Scientist: The target is the DUF7344 domain-containing protein from Halomicrobium. These are the two chains.

Target sequence: MSTTSLCLTADAWDDVFHALSAGLRRHVVLALNEASPEEWVQLPEAIAKRADVPGEESVRVQLHHIHLPVLAERDYVEWEADPLRVRRGPAFAEVGSAVECLVEETGGLPEQLVAGRTCAEPVERR
Starting binder: SPKLIYMYRFLRFLRDILRYLRERDRERFRRFARLIIRLRRSLAGDREARRIARDFLRENVYNQ

Folding the sequences together gives this model.
């Protein structure tokens, strides 16, 4: 099997693994894959119905202070606060293609797997 | 190492996918497993990261 996502360097894959190591970040990437390439997506609303996560306010805090900065560091997304919103960044294709490949090879990912509901993982470190 | 922590978290996600597919779709399980095998060859990590990936494949793909 070969896709454009498999053209990434080993270092790019390490960055993609980091980006996709948290359920909230996987949900953001999925939402952006479904949105138009230049569309702003409002958070947490765009992922709240998909993610069975506790409290919208807790999700907003985690997105603002942890997850969007992690994704933006590698230019996967661009984002703004007040209102909290996100769009694809210049490097989005690296992480978006990886998630799309996972969705394609599995025939669709159930929401609890994307969220990682069985995990005891601590909140992502900065 | 910080890379190993992220690797473990991502591998847990992949393990849950493999378990889901094993119960529901053996053909997609095999295809997904082959994707993971190919991705292992792309890892540039240290020797410990390569051992972790090998052990993951043994436990979740080869020993099923």

Colleague: All the structures here, and all the verdicts on binding, are computed estimates of how good each interface looks; no experiment stands behind them.

Scientist: The first mutant is R28Y, on helix 2 of the binder. What does Arg28 do there?

Colleague: Its side chain hydrogen-bonds to the backbone of the target's Glu104 and lies against Thr106 and Gly107. The substitution is predicted to destabilize the complex severely, so the starting design remains the best design so far. Tyr28 gets no reliable placement, so its contacts can't be read. A bulky aromatic ring may simply suit this spot poorly.

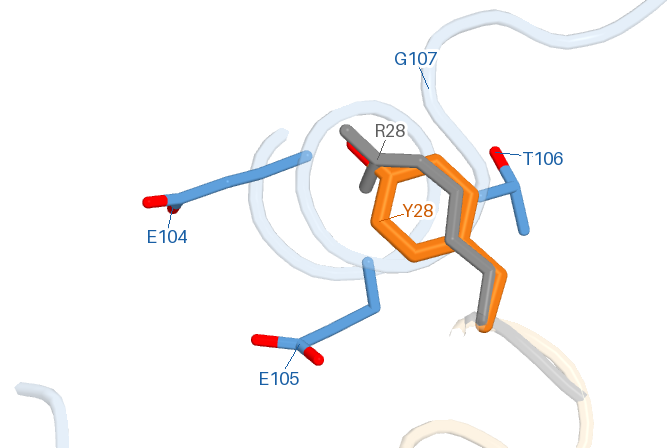
R28Y, with the old side chain in gray, the new one in orange and target residues Glu104, Glu105, Thr106 and Gly107 in blue, the mutant laid onto the earlier design's pose. Here and below, any dashes link polar atoms that lie close in one sampled model; the text counts only contacts that most of the models share.

Scientist: Next is L35I, also on helix 2. What does Leu35 touch?

Colleague: It packs against Cys101 and Glu105 of the target. Predicted affinity is essentially unchanged, and the best design so far stays as it was. Ile35 keeps both contacts, which fits a swap between two greasy side chains of equal size. A few extra contacts appear elsewhere, including binder Met7 against target Phe17, without a predicted gain.

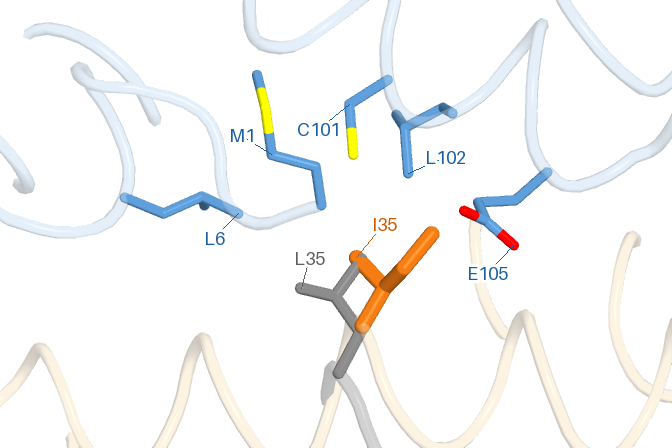
L35I beside target residues Cys101, Leu102 and Glu105.

Scientist: And F13W, in the middle of helix 1?

Colleague: Phe13 packs against Arg26, Leu102 and Leu113 of the target. With tryptophan there, the complex is predicted to bind far more tightly, and this mutant becomes the best design so far. Trp13 still packs on Arg26 and Leu102, and now hydrogen-bonds to the backbone of Leu113. A larger aromatic that also offers a polar N–H may suit this mixed surface, at least in this version of the binder.

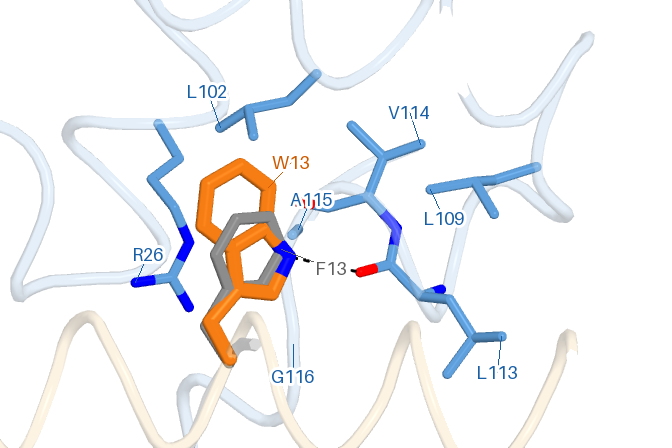
F13W, with target residues Arg26, Leu102 and Leu113 among those drawn.

Scientist: Now a double mutant: K3R near the start of helix 1, with L43P on helix 2.

Colleague: Lys3 forms a salt bridge with target Asp14, while Leu43 packs on the target's Trp13 and Phe17. Together the substitutions are predicted to be highly damaging, and neither is kept. No dependable pose emerges. K3R preserves the positive charge, whereas proline tends to disrupt helices, so L43P is the likelier suspect, but the pair was never separated.

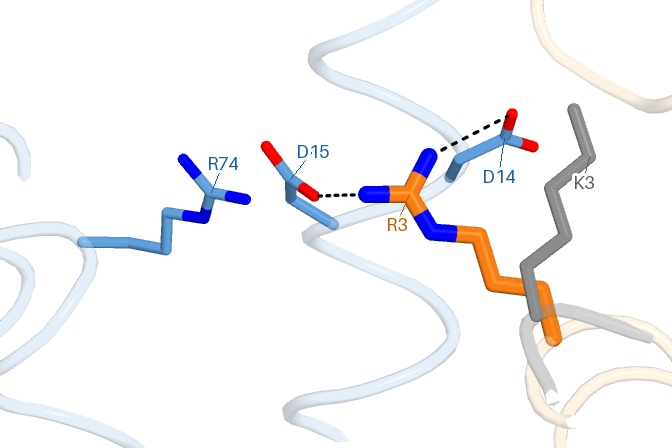
K3R beside target residues Asp14, Asp15 and Arg74.

Scientist: What about S42Q, on helix 2?

Colleague: Ser42 makes one hydrogen bond, to the backbone of target Leu6. The substitution is expected to help greatly, and Gln42 is carried forward in the new best design so far. Its side chain bonds to the backbones of both Leu6 and Leu8, packs on Cys7 and hydrogen-bonds to the target's Trp13. The two backbones also pair at Ala10. The likely reason is reach: glutamine is longer than serine and carries a polar amide.

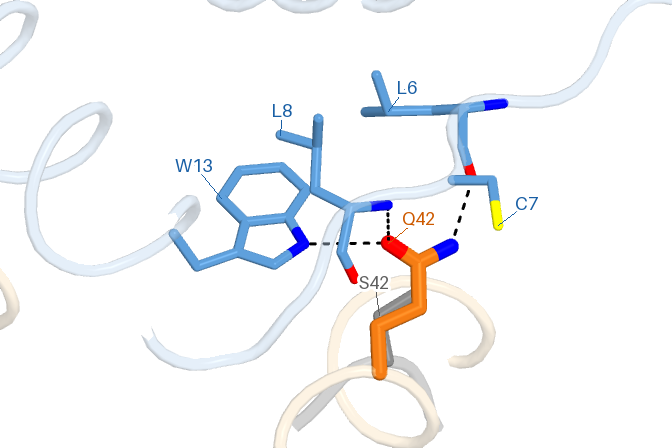
S42Q beside target residues Leu6, Cys7, Leu8 and Trp13.

Scientist: The next mutant joins F10L on helix 1 with L43Y on helix 2.

Colleague: Phe10 sits against Phe17, Leu20 and Leu102 of the target; Leu43 rests on Trp13 and Phe17. Predicted affinity drops sharply, so the best design so far is untouched. Neither new side chain is placed with confidence. Leucine has no aromatic ring and tyrosine is bulkier than leucine, so either could upset the packing, and the blame can't be divided.

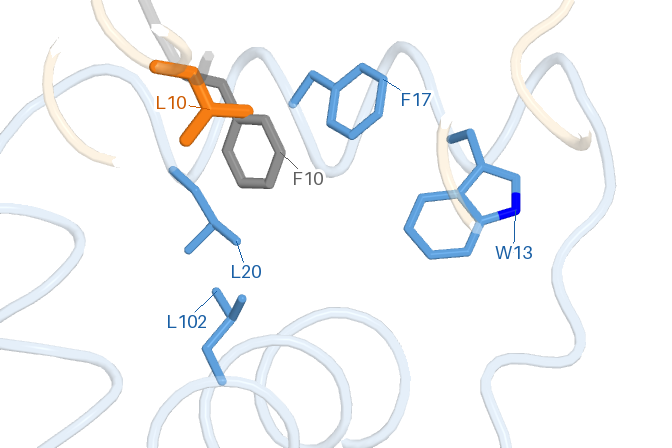
F10L beside target residues Trp13, Phe17, Leu20 and Leu102.

Scientist: R9E reverses a charge on helix 1. What is Arg9 doing?

Colleague: It packs on target Ser21 and forms a salt bridge with Glu124. The mutant is predicted to bind more weakly, a plain loss, and Arg9 stays. Glu9 still touches Ser21, but the salt bridge is gone. A negative side chain facing a negative residue is probably unfavorable.

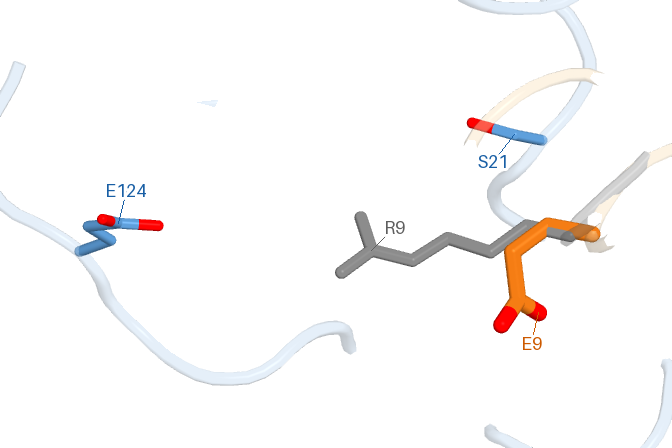
R9E beside target residues Ser21 and Glu124.

Scientist: Then P2E and M7D together, both in helix 1.

Colleague: Pro2 has no steady contact with the target, while Met7 packs on Phe17. The pair is predicted to destabilize the complex badly, and the best design so far keeps both original residues. The model offers no trustworthy pose. Placing a charged aspartate where methionine meets an aromatic ring is a plausible cause, though P2E hasn't been tested alone.

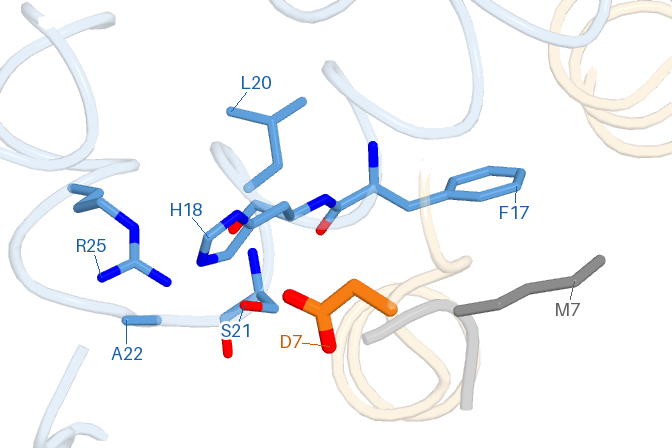
M7D, laid onto the earlier design's pose, with Phe17, His18 and Leu20 among the target residues drawn.

Scientist: And M7L on its own?

Colleague: Here too the starting point is Met7 against target Phe17. This substitution is predicted to be tolerated, with no real change, so methionine is retained. Leu7 makes the same contact, presumably because it is also hydrophobic. Around it, binder Trp13 picks up target Leu20 while Phe10 lets go of Leu102.

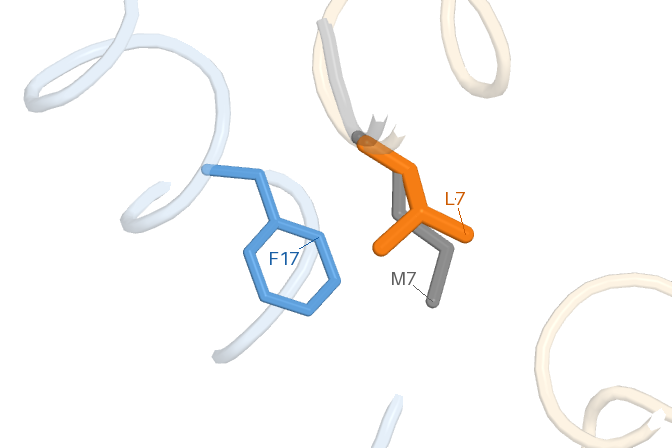
M7L beside target residue Phe17.

Scientist: L21Q comes next, toward the end of helix 1.

Colleague: Leu21 only grazes Thr106 of the target. Even so, the substitution is expected to hurt a great deal, and it is dropped. Gln21 has no settled position in the model. So slight a contact doesn't account for so large a loss; all one can suggest is that this site prefers a greasy side chain to a polar one.

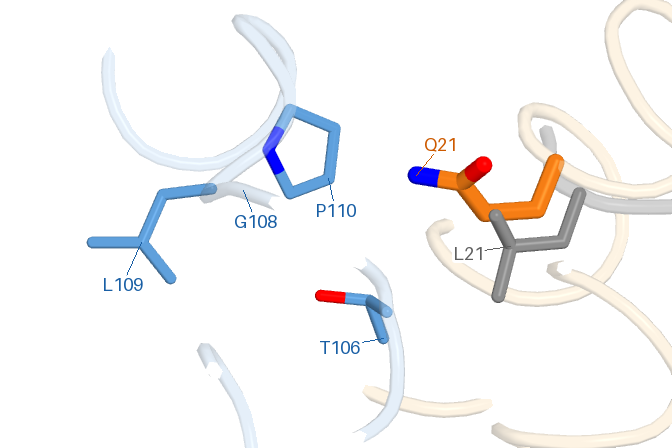
L21Q beside target residues Thr106, Gly108, Leu109 and Pro110.

Scientist: How about D46E, in the loop after helix 2?

Colleague: Asp46 lies near the target's Asp14, two negative charges close together. The mutant is predicted to bind far more weakly, leaving the best design so far in place. Glu46 has the same like-charge proximity, and Gln42 loses its packing on Cys7. These contacts don't explain a drop of that size.

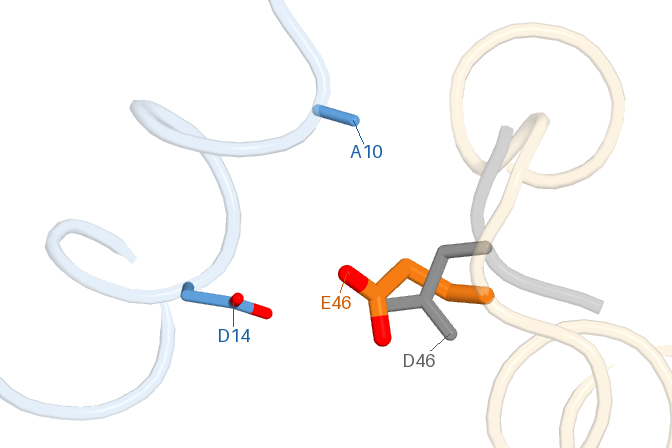
D46E beside target residues Ala10 and Asp14.

Scientist: Another pair: Y20W on helix 1 and L39I on helix 2.

Colleague: Tyr20 packs on Pro110 and Leu113 of the target, and Leu39 on Trp13 and Phe17. The combination is predicted to be advantageous, a clear improvement, and both substitutions go into the new best design so far. Trp20 holds the same two contacts; Ile39 keeps Trp13 but not Phe17. Tryptophan's larger ring system may help, but the two changes were only tried together.

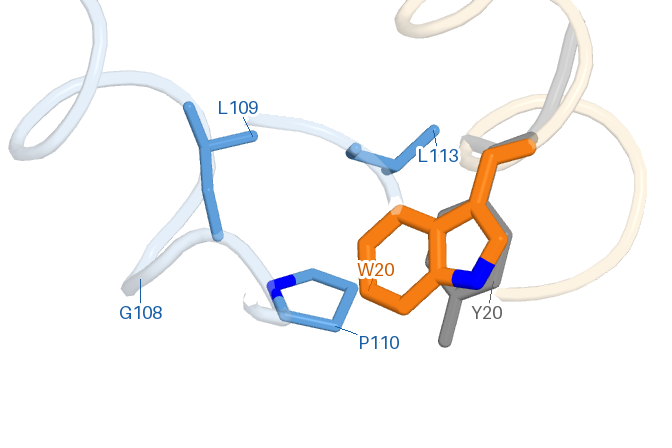
Y20W beside target residues Gly108, Leu109, Pro110 and Leu113.

Scientist: What happens with L21K plus D46L?

Colleague: Leu21 still just brushes Thr106, and Asp46 still sits near target Asp14. The double mutant is predicted to be severely damaging and is set aside. Neither new residue has a clear pose. D46L removes the like-charge neighbor, which evidently doesn't rescue the complex; a charged lysine at 21 may be unwelcome, but the two effects can't be untangled.

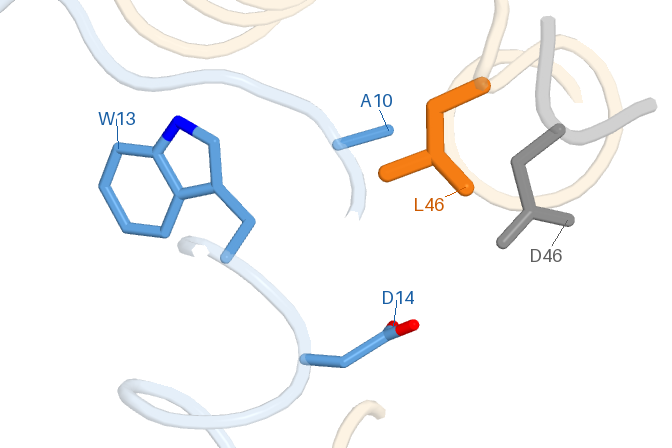
D46L, laid onto the earlier design's pose, beside target residues Ala10, Trp13 and Asp14.

Scientist: Now R38E, on helix 2.

Colleague: Arg38 has only faint contact with Thr4 and Leu6 of the target. Predicted affinity hardly moves, and arginine stays. Glu38 has no lasting contact, and the backbone pairing between Gln42 and target Ala10 disappears. With so little contact to begin with, a charge reversal probably has little to disturb.

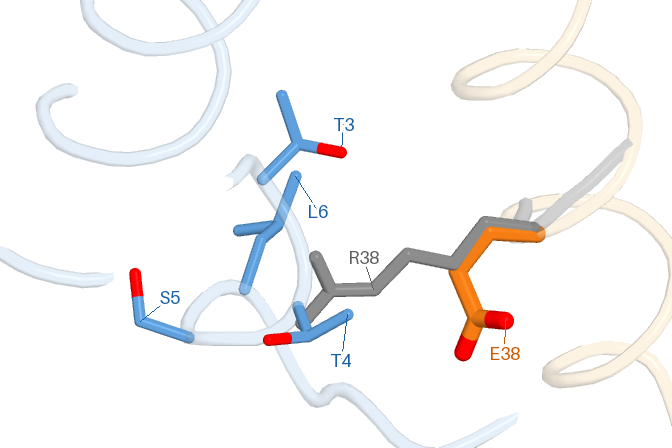
R38E beside target residues Thr3, Thr4, Ser5 and Leu6.

Scientist: And K3L, which removes the charge at position 3?

Colleague: That takes away Lys3's salt bridge with target Asp14. The outcome is predicted to be neutral, so the best design so far keeps its lysine. Leu3 scarcely meets Asp14. The salt bridge, it seems, adds little to predicted binding here.

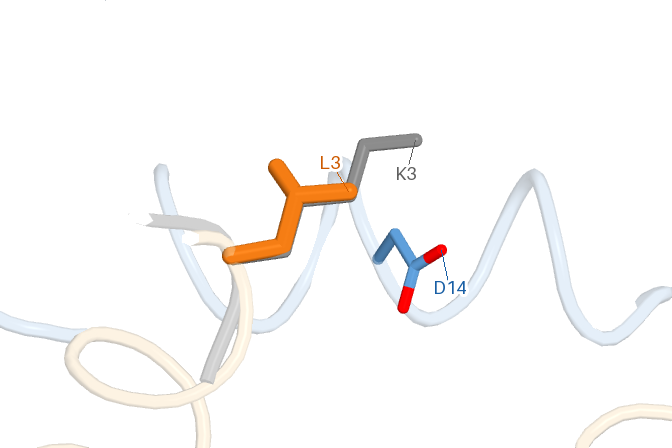
K3L beside target residue Asp14.

Scientist: W13F puts phenylalanine back in helix 1. What is at stake?

Colleague: Trp13 packs on target Arg26 and Leu102 and hydrogen-bonds to the backbone of Leu113. The reversal is predicted to make no real difference, and Trp13 stays. Phe13 packs on all three residues, while Arg9 loses its salt bridge with Glu124 and Leu14 its contact with Leu102. Perhaps the later substitutions make the tryptophan less important than it was when introduced.

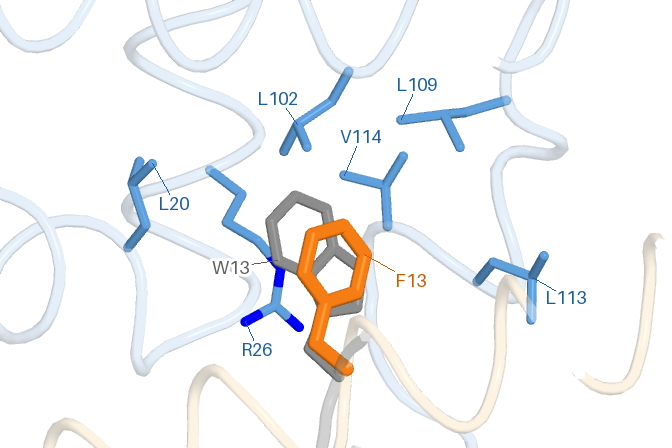
W13F, with target residues Arg26, Leu102 and Leu113 among those drawn.

Scientist: Position 28 again, this time R28N.

Colleague: Arg28 still bonds to the backbone of target Glu104 and packs on Thr106 and Gly107. The substitution is predicted to be tolerated, about level with its parent, and isn't adopted. Asn28 retains only Thr106, and Arg9 shifts from Glu124 toward target Arg125. So the arginine's hydrogen bond looks dispensable; a small polar residue may fit where a bulky ring doesn't.

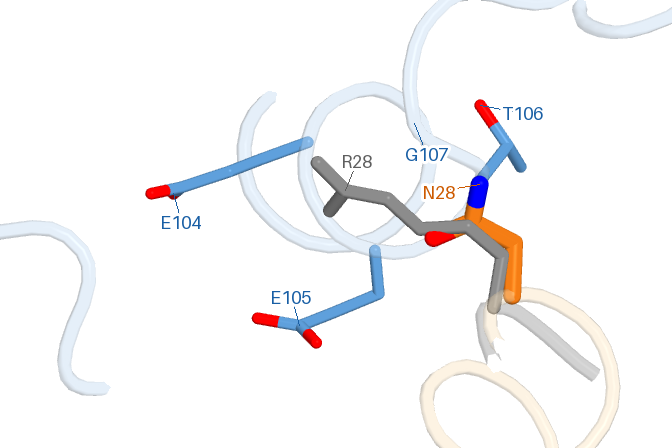
R28N beside target residues Glu104, Glu105, Thr106 and Gly107.

Scientist: And R38N, back on helix 2?

Colleague: Arg38 has those same faint contacts with Thr4 and Leu6. Predicted binding stays level, and so does the best design so far. Asn38 just reaches Leu6. As with glutamate, little contact was available to lose.

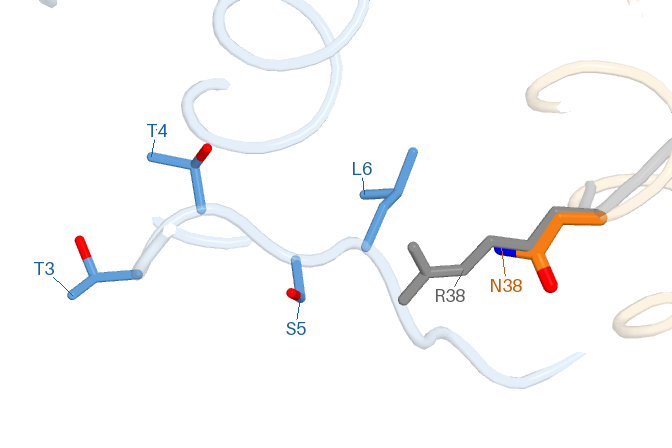
R38N beside target residues Thr3, Thr4, Ser5 and Leu6.

Scientist: What of L14H, on helix 1?

Colleague: Leu14 packs on target Leu102. The mutant is predicted to bind much more weakly, so leucine remains. His14 can't be placed reliably. A more polar ring is probably a poor partner for a leucine.

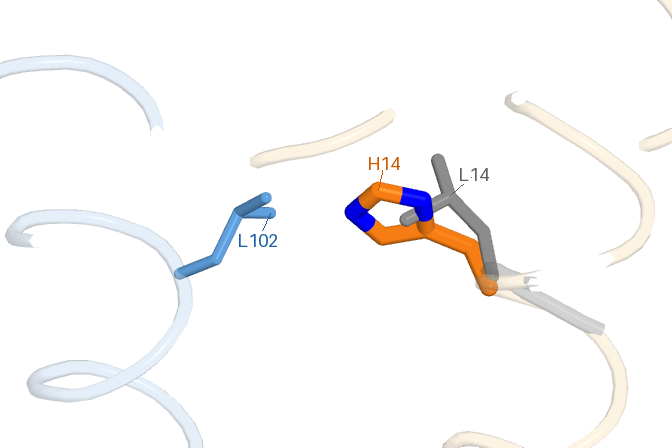
L14H, laid onto the earlier design's pose, beside target residue Leu102.

Scientist: Which design stands at the end?

Colleague: The one carrying F13W, S42Q, Y20W and L39I, predicted to bind far more tightly than the starting design.

Final binder: SPKLIYMYRFLRWLRDILRWLRERDRERFRRFARLIIRIRRQLAGDREARRIARDFLRENVYNQ

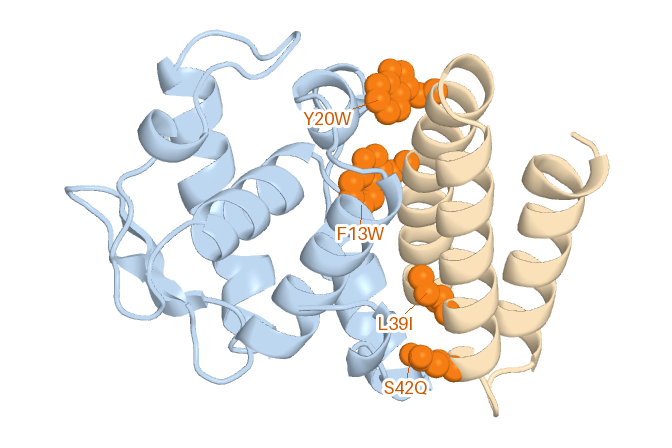
The whole final complex, target in pale blue and binder in pale orange, with the side chains that differ from the start as orange spheres.

Scientist: So what does this target want from a binder?

Colleague: The predictions favor a greasy, largely aromatic face on helix 1. Phe10, Trp13, Leu14, Ile17 and Trp20 cover target residues such as Phe17, Leu20, Leu102, Leu109 and Leu113. Position 14 should stay hydrophobic, and position 7 accepts methionine or leucine. At 13, tryptophan helps greatly at first, yet phenylalanine does as well later, so an aromatic matters more than which one. Trp20 arrived with Ile39, so their shares are unknown.

On helix 2, position 42 wants a long, polar side chain like glutamine to reach the target's Leu6–Leu8 loop and Trp13. Position 35 accepts leucine or isoleucine, and 28 takes arginine or asparagine but not tyrosine.

Charge matters selectively. Keep glutamate away from position 9, which faces Glu124; the salt bridge at 3 and the charge at 38 seem expendable. Leave Leu21 and Asp46 alone, even though their contacts don't show why. Be wary of proline or tyrosine at 43, leucine at 10 and aspartate at 7, remembering that each was tried only alongside another change.